User: A phenylalanine near the end of the chain marks this site on a CheY-like receiver domain from Halobellus. How does the starting minibinder meet it?

Target: MTFRRLGSRGPSHPPVEPLDIADETGDADVLVVEDNPGDVRLFEEAFAGLDADVLCLRSSREIPDLLAQIRRGEVVSPALILSDLNMPGVDGFDILARIKSSDELRAIPVVIFSGSTMEKDITRAYELGANAYVSKPTDVDEYLSALEALTDFWVQ

Starting binder: MIFELSEGKTLRIALILKNPKQAQFVASVRDENGNPVADNAALQRDANGEWHFPKAEYLDEGVKEEIVEAAEEYLEEEAAQ

Here is the predicted structure of the unmutated complex.
Amino acid sequence: MTFRRLGSRGPSHPPVEPLDIADETGDADVLVVEDNPGDVRLFEEAFAGLDADVLCLRSSREIPDLLAQIRRGEVVSPALILSDLNMPGVDGFDILARIKSSDELRAIPVVIFSGSTMEKDITRAYELGANAYVSKPTDVDEYLSALEALTDFWVQ
Amino acid sequence: MIFELSEGKTLRIALILKNPKQAQFVASVRDENGNPVADNAALQRDANGEWHFPKAEYLDEGVKEEIVEAAEEYLEEEAAQ
């Protein structure tokens, strides 16, 4: 899976094909790590009304390369990273630890936005340096409002 | 929302989520010169009304009290609808 711009609309939504990121910069105001199609659609709805460039990574394999590009100044640091914990092949705690252990990256706010309400997940996320842990609301309006508030707080 | 705090500090605070179990905020505090005192601090109020700073427990207690007072004022204004 490659990058997907959110808030941008083409004539179709082809979410299954990976894109070659060599032809597009990884620059974004918000970097989202999320692979659930329903959650991605809610992110699209929330961000459509905001003046923010959003990239969504649906697979963890691209993240080490993107983070290295940010460290080297080849990609502009995002103002916010929103990451899920529970995706196939993705350990959200490893992503968080990788960001927060780097001198160049640890200033980037990382918010865990996850369906897990388990106290052990919340505690571990904060121990690894998460800036906030938000359990995904079940109410759609609360879900969208939380995303808007997080974006407004860090991007503006 | 921005609050003026003691000693020329400023607080920027936002409500992220409110449900029956908690109210959750993010906050940033700058001193009078614009230097961070508490940058990107998370705080939450649990169902018992107790406040927690899961990342920023090291903060000066006076600063934490001022942040809590601001968050409570925010919640009172929300409830006064």

Advisor: The complexes are modelled, so every structure and binding outcome here is a prediction rather than a measurement. Binder Arg12 and Val26 lie against that residue, Phe153. Binder Ile16 meets target Val134, Ala146, Ala149 and Leu150, while binder loops reach target Tyr126 and Asn131.

User: Binder Ala41, on strand 4, makes no lasting target contact. What does isoleucine in its place do?

Advisor: The predicted effect is positive, and this variant becomes the parent. Ile41 only grazes target Asn131, but binder Asn40 and Ala42 gain backbone hydrogen bonds to that residue. A beta-branched side chain may steady the strand for pairing.

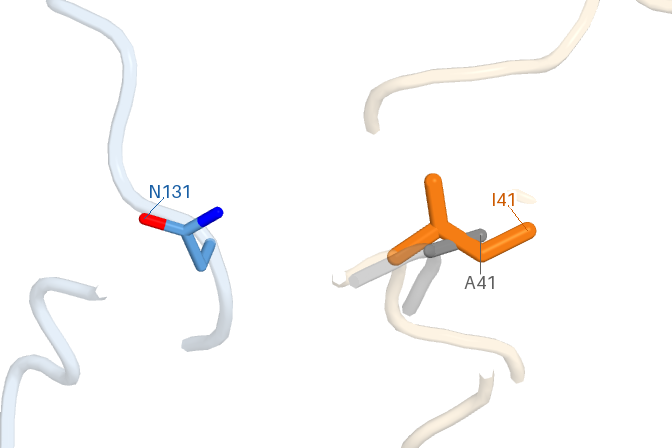
Isoleucine (orange) in place of Ala41 (gray), with target Asn131 in blue. The close-ups each come from a single predicted structure, whose polar contacts are dashed; the text counts only contacts that most of the models share.

User: What about asparagine in place of Ile13, which brushes target Phe153 from strand 2?

Advisor: It is predicted to be very damaging. No reliable binding position emerges, perhaps because the binder's own fold needs a hydrophobic residue here.

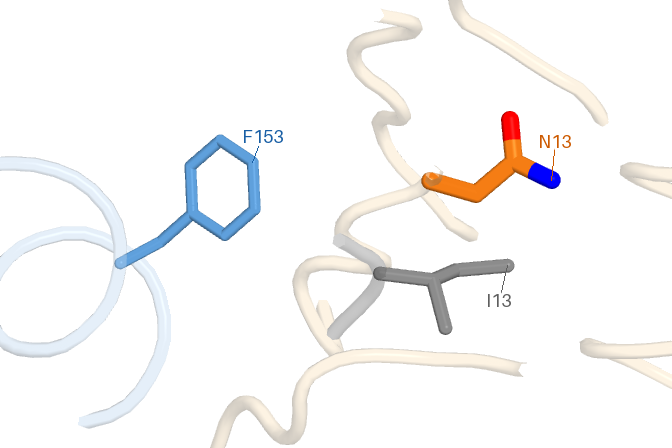
Asparagine in place of Ile13, overlaid on the parent's pose, with target Phe153.

User: Next door, Ala14 rests against target Phe153. Suppose serine takes its place?

Advisor: That variant is far less likely to bind, by the model. Serine hardly reaches the ring, and its hydroxyl probably suits this nonpolar contact poorly.

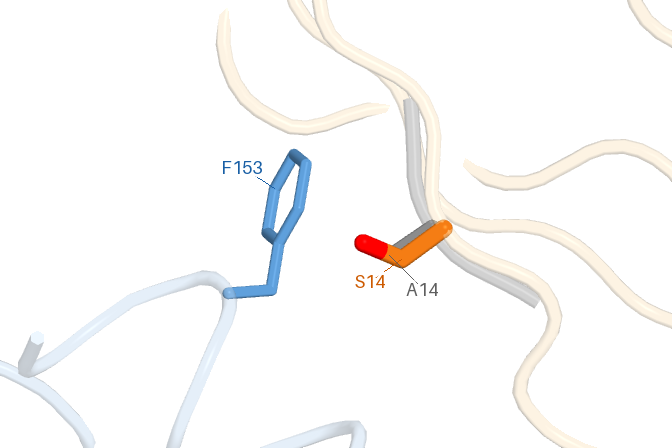
Serine in place of Ala14, with target Phe153.

User: Asn19, on strand 2, just reaches target Glu142. How does lysine in its place fare?

Advisor: The prediction is essentially unchanged, so the parent stays. Lysine forms a salt bridge with Glu142, and binder Leu17 gains contact with target Val134 and Ala146. Competition from water may limit the charge pair's value.

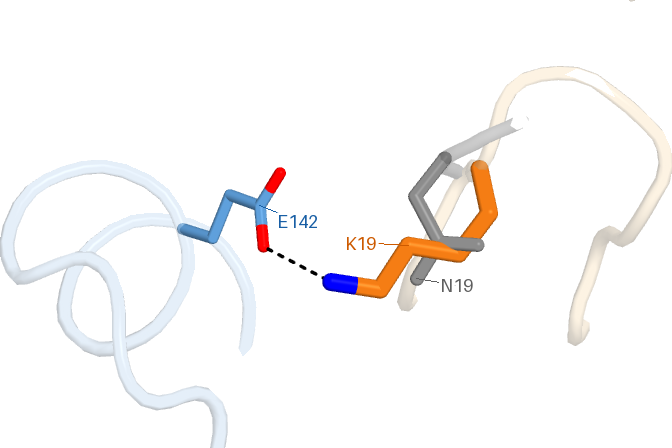
Lysine in place of Asn19, with target Glu142.

User: And leucine in place of Ile41, which grazes target Asn131?

Advisor: The predicted effect is negative. Leucine has no persistent target contact, and the backbone bonds from binder Asn40 and Ala42 to Asn131 disappear. This suggests that branching near the backbone matters beyond hydrophobicity.

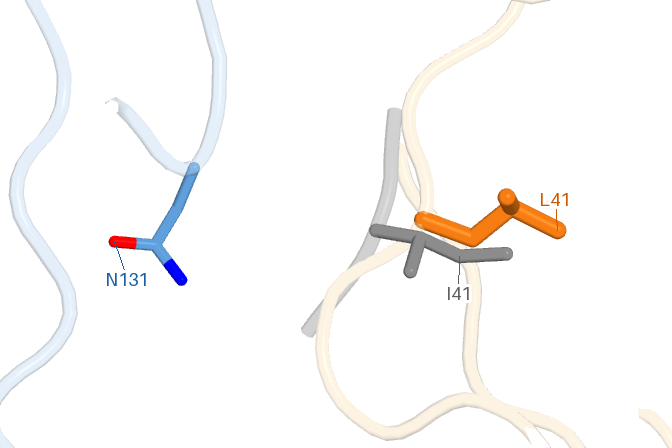
Leucine in place of Ile41, with target Asn131.

User: What of lysine in place of that same Ile41?

Advisor: Binding becomes much less likely, by the model, which cannot place the binder with confidence. Lysine lacks beta branching and adds charge, either of which might unsettle the strand.

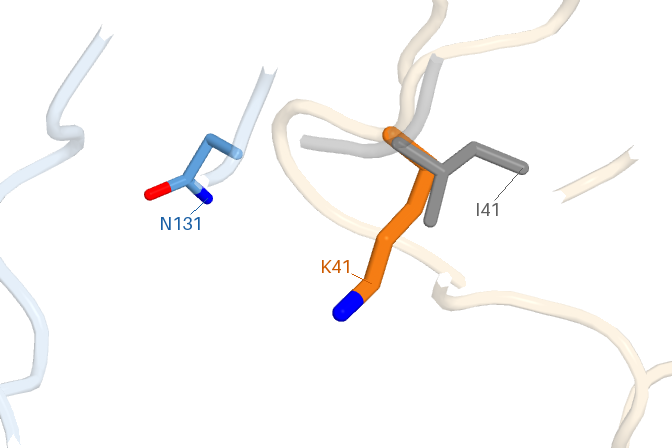
Lysine in place of Ile41, with target Asn131.

User: In the parent, Ile16 on strand 2 sits against target Ala146, Ala149 and Leu150. What happens with leucine in its place?

Advisor: The edit is predicted to be damaging. Leucine trades target Ala146 for Val134. Binder Asn40 and Ala42 lose their backbone bonds to target Asn131, and Asn40 loses packing against target Trp154, although binder Asn40 and Lys55 form other hydrogen bonds. The different shape may shift how the sheet sits.

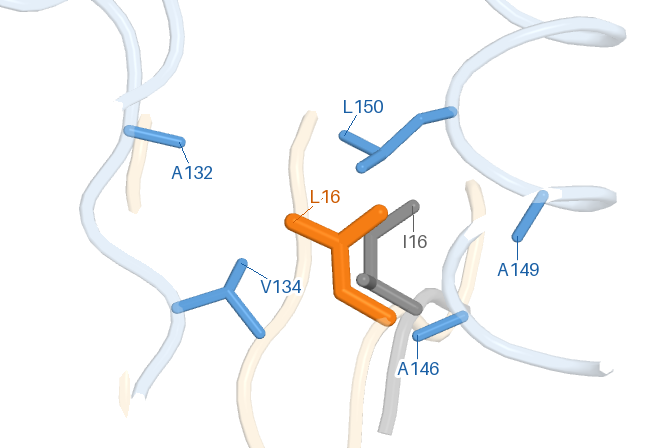
Leucine in place of Ile16, with target Ala132, Val134, Ala146, Ala149 and Leu150.

User: Binder Lys55, in a loop, contacts target Gly129, bonds to its backbone and lies near the like charge of target Lys100. What about histidine in its place?

Advisor: It is predicted to be tolerated, without gain, and is not kept. Histidine lies against target Tyr126 and Gly129, and binder Asn40 meets target Pro109. Reduced repulsion may offset the lost hydrogen bond.

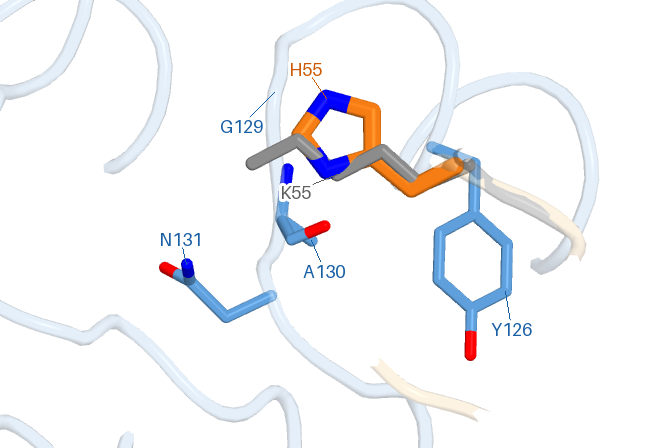
Histidine in place of Lys55, with target Tyr126, Gly129, Ala130 and Asn131.

User: Val26, on strand 3, nestles against target Phe153 and Trp154. How does tryptophan in its place do?

Advisor: The predicted effect is strongly negative. The model finds no dependable arrangement, plausibly because the bulky ring cannot fit beside those aromatics.

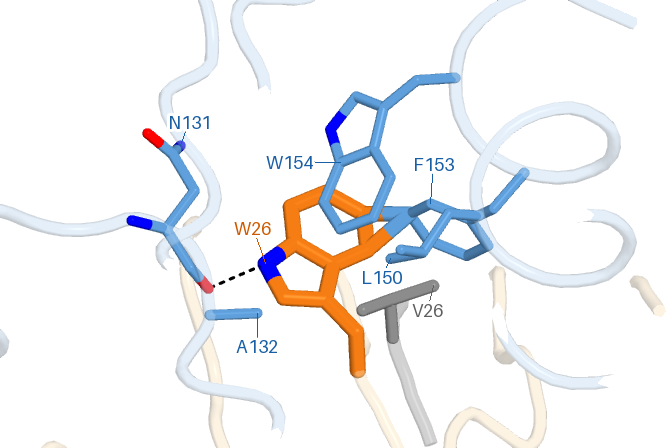
Tryptophan in place of Val26, with target residues including Leu150, Phe153 and Trp154.

User: And tyrosine in place of Leu15, which skims target Ala149 from strand 2?

Advisor: By the model, this variant is far less likely to bind. Tyrosine skims Ala149 too, so the contacts do not explain the drop.

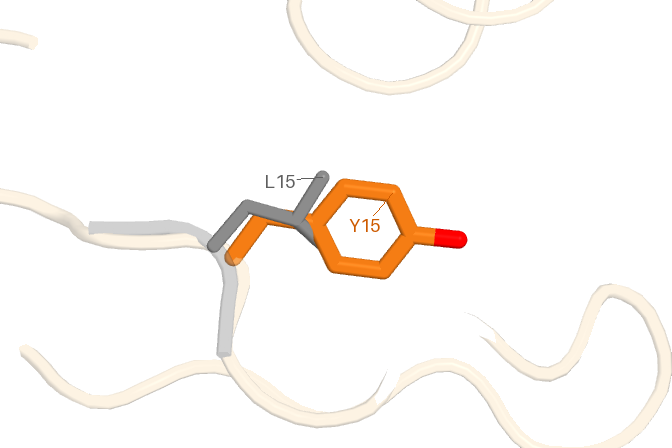
Tyrosine in place of Leu15, with no target residue close enough to draw.

User: Ser28, on strand 3, lightly touches target Phe153. What does isoleucine in its place do?

Advisor: It is predicted to be advantageous, and joins Ile41 in the new parent. Ile28 presses against Phe153, probably extending the nonpolar cover over the ring. Binder Asn40 exchanges its backbone bond to target Asn131 for another hydrogen bond there and lets go of target Trp154, while binder Lys55 gains a bond to the backbone of target Ala130.

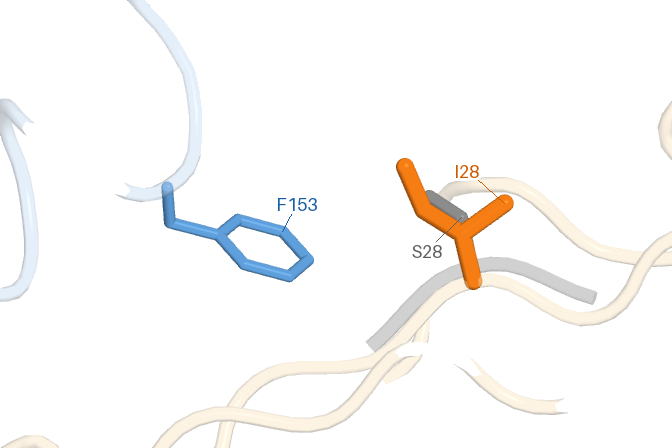
Isoleucine in place of Ser28, with target Phe153.

User: Lys55 now contacts target Tyr126 and Gly129 and bonds to the backbones of Gly129 and Ala130. Suppose glutamine takes its place?

Advisor: The predicted effect is neutral, leaving the parent as it is. Glutamine retains the Tyr126 contact and Ala130 bond, which suggests the Gly129 contacts are dispensable.

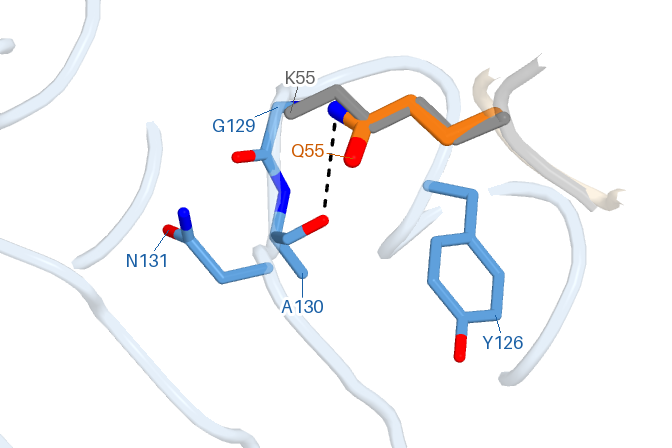
Glutamine in place of Lys55, with target Tyr126, Gly129, Ala130 and Asn131.

User: On this parent, what about tyrosine in place of Leu15, which still skims target Ala149?

Advisor: It is predicted to be damaging here too. The faint contact is unchanged, so the cause may lie in the binder's own packing.

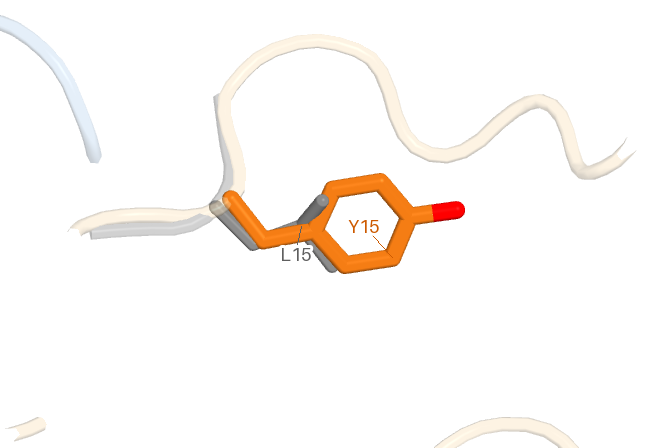
Tyrosine in place of Leu15, with no target residue near enough to show.

User: And proline in place of Ile16, which lies against target Ala146, Ala149 and Leu150?

Advisor: Predicted binding suffers severely, and the binder's placement becomes uncertain. Proline removes a backbone hydrogen bond donor and likely distorts the strand, besides giving up isoleucine's fit.

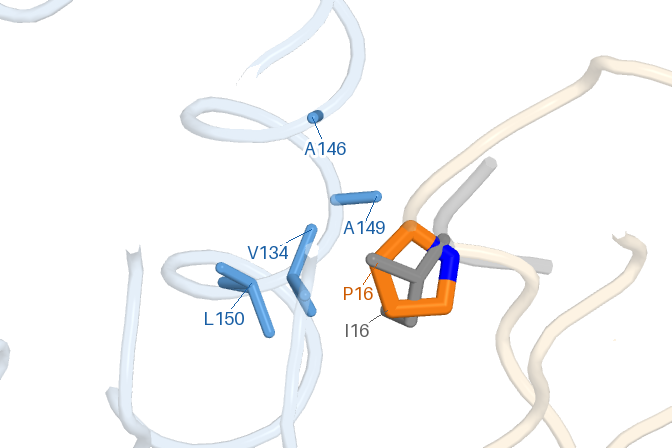
Proline in place of Ile16, with target Val134, Ala146, Ala149 and Leu150.

User: What about asparagine in place of Lys55, with its contacts to target Tyr126, Gly129 and Ala130?

Advisor: This variant is more likely to bind, by the model, and becomes the parent. Asn55 keeps only the Tyr126 contact, so the contacts do not explain the gain. Nor does removing charge alone, since histidine and glutamine make little difference. Asparagine may better suit the loop's shape.

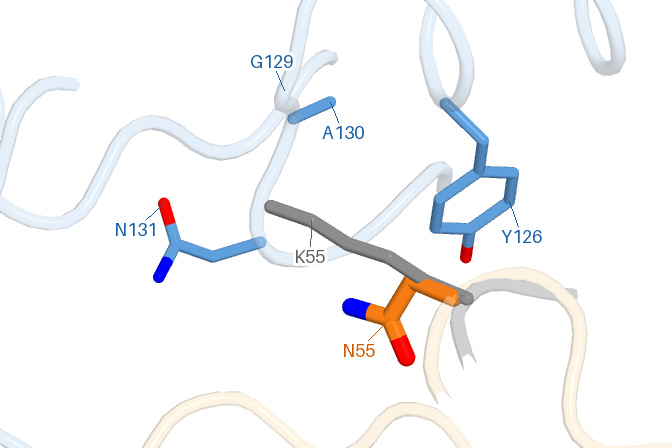
Asparagine in place of Lys55, with target Tyr126, Gly129, Ala130 and Asn131.

User: Arg12, on strand 2, lies along target Phe153 and hydrogen-bonds to its backbone. How does valine in its place fare?

Advisor: The predicted effect is negative. Valine loses the bond and scarcely touches Phe153, presumably being too short.

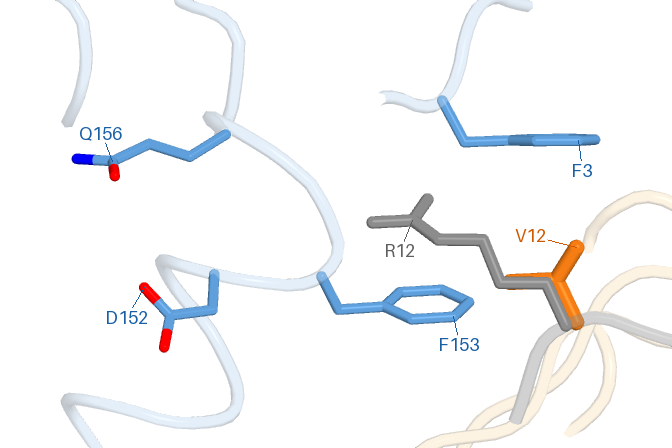
Valine in place of Arg12, with target Phe3, Asp152, Phe153 and Gln156.

User: And methionine in place of that same Arg12?

Advisor: It too is less likely to bind, by the model. Methionine preserves the packing against target Phe153 but not the hydrogen bond, suggesting that arginine's polar tip matters.

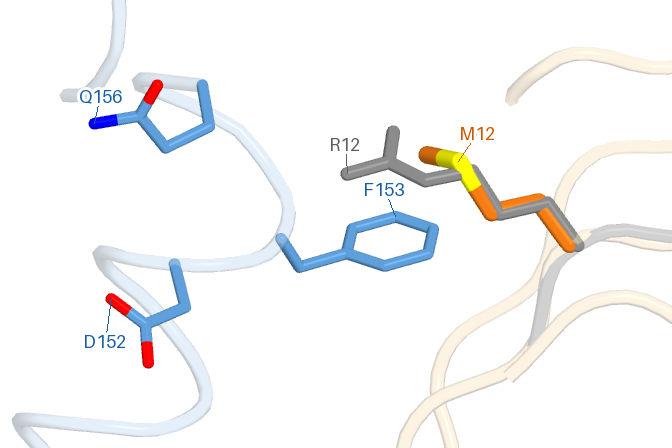
Methionine in place of Arg12, with target Asp152, Phe153 and Gln156.

User: Which design is best overall, and what does this target want?

Advisor: The best carries isoleucine in place of Ala41, isoleucine in place of Ser28 and asparagine in place of Lys55. It is far more likely to bind than the start, by the model, and its interface is predicted with confidence.

Final binder: MIFELSEGKTLRIALILKNPKQAQFVAIVRDENGNPVADNIALQRDANGEWHFPNAEYLDEGVKEEIVEAAEEYLEEEAAQ

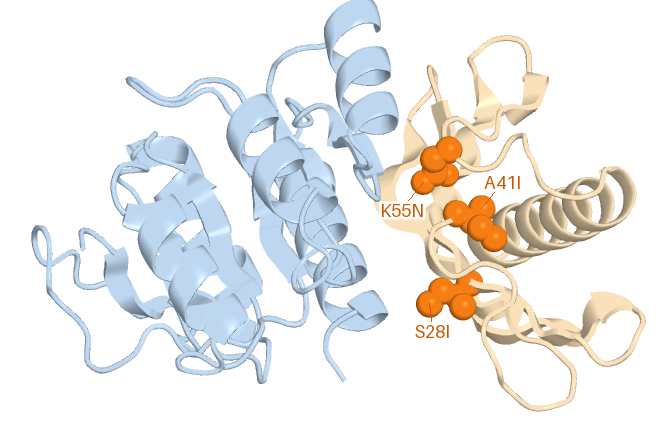
The final complex, with the target pale blue, the binder pale orange and side chains that differ from the start as orange spheres.

The predictions favor a snug nonpolar surround for target Phe153, formed by binder Ala14, Val26 and Ile28, with Arg12 adding both packing and a hydrogen bond to its backbone. They favor isoleucine at binder position 16, against target Ala146, Ala149 and Leu150, and at position 41, where it seems to support the strand beside target Asn131. Target Tyr126 is met by binder Ala42, Pro54 and, preferably, the short, neutral Asn55.

They disfavor serine at binder position 14, great bulk at 26, leucine or proline at 16, leucine or lysine at 41, and purely nonpolar replacements for Arg12. They also favor keeping the hydrophobic Ile13 and Leu15 of the binder, even though these hardly touch the target.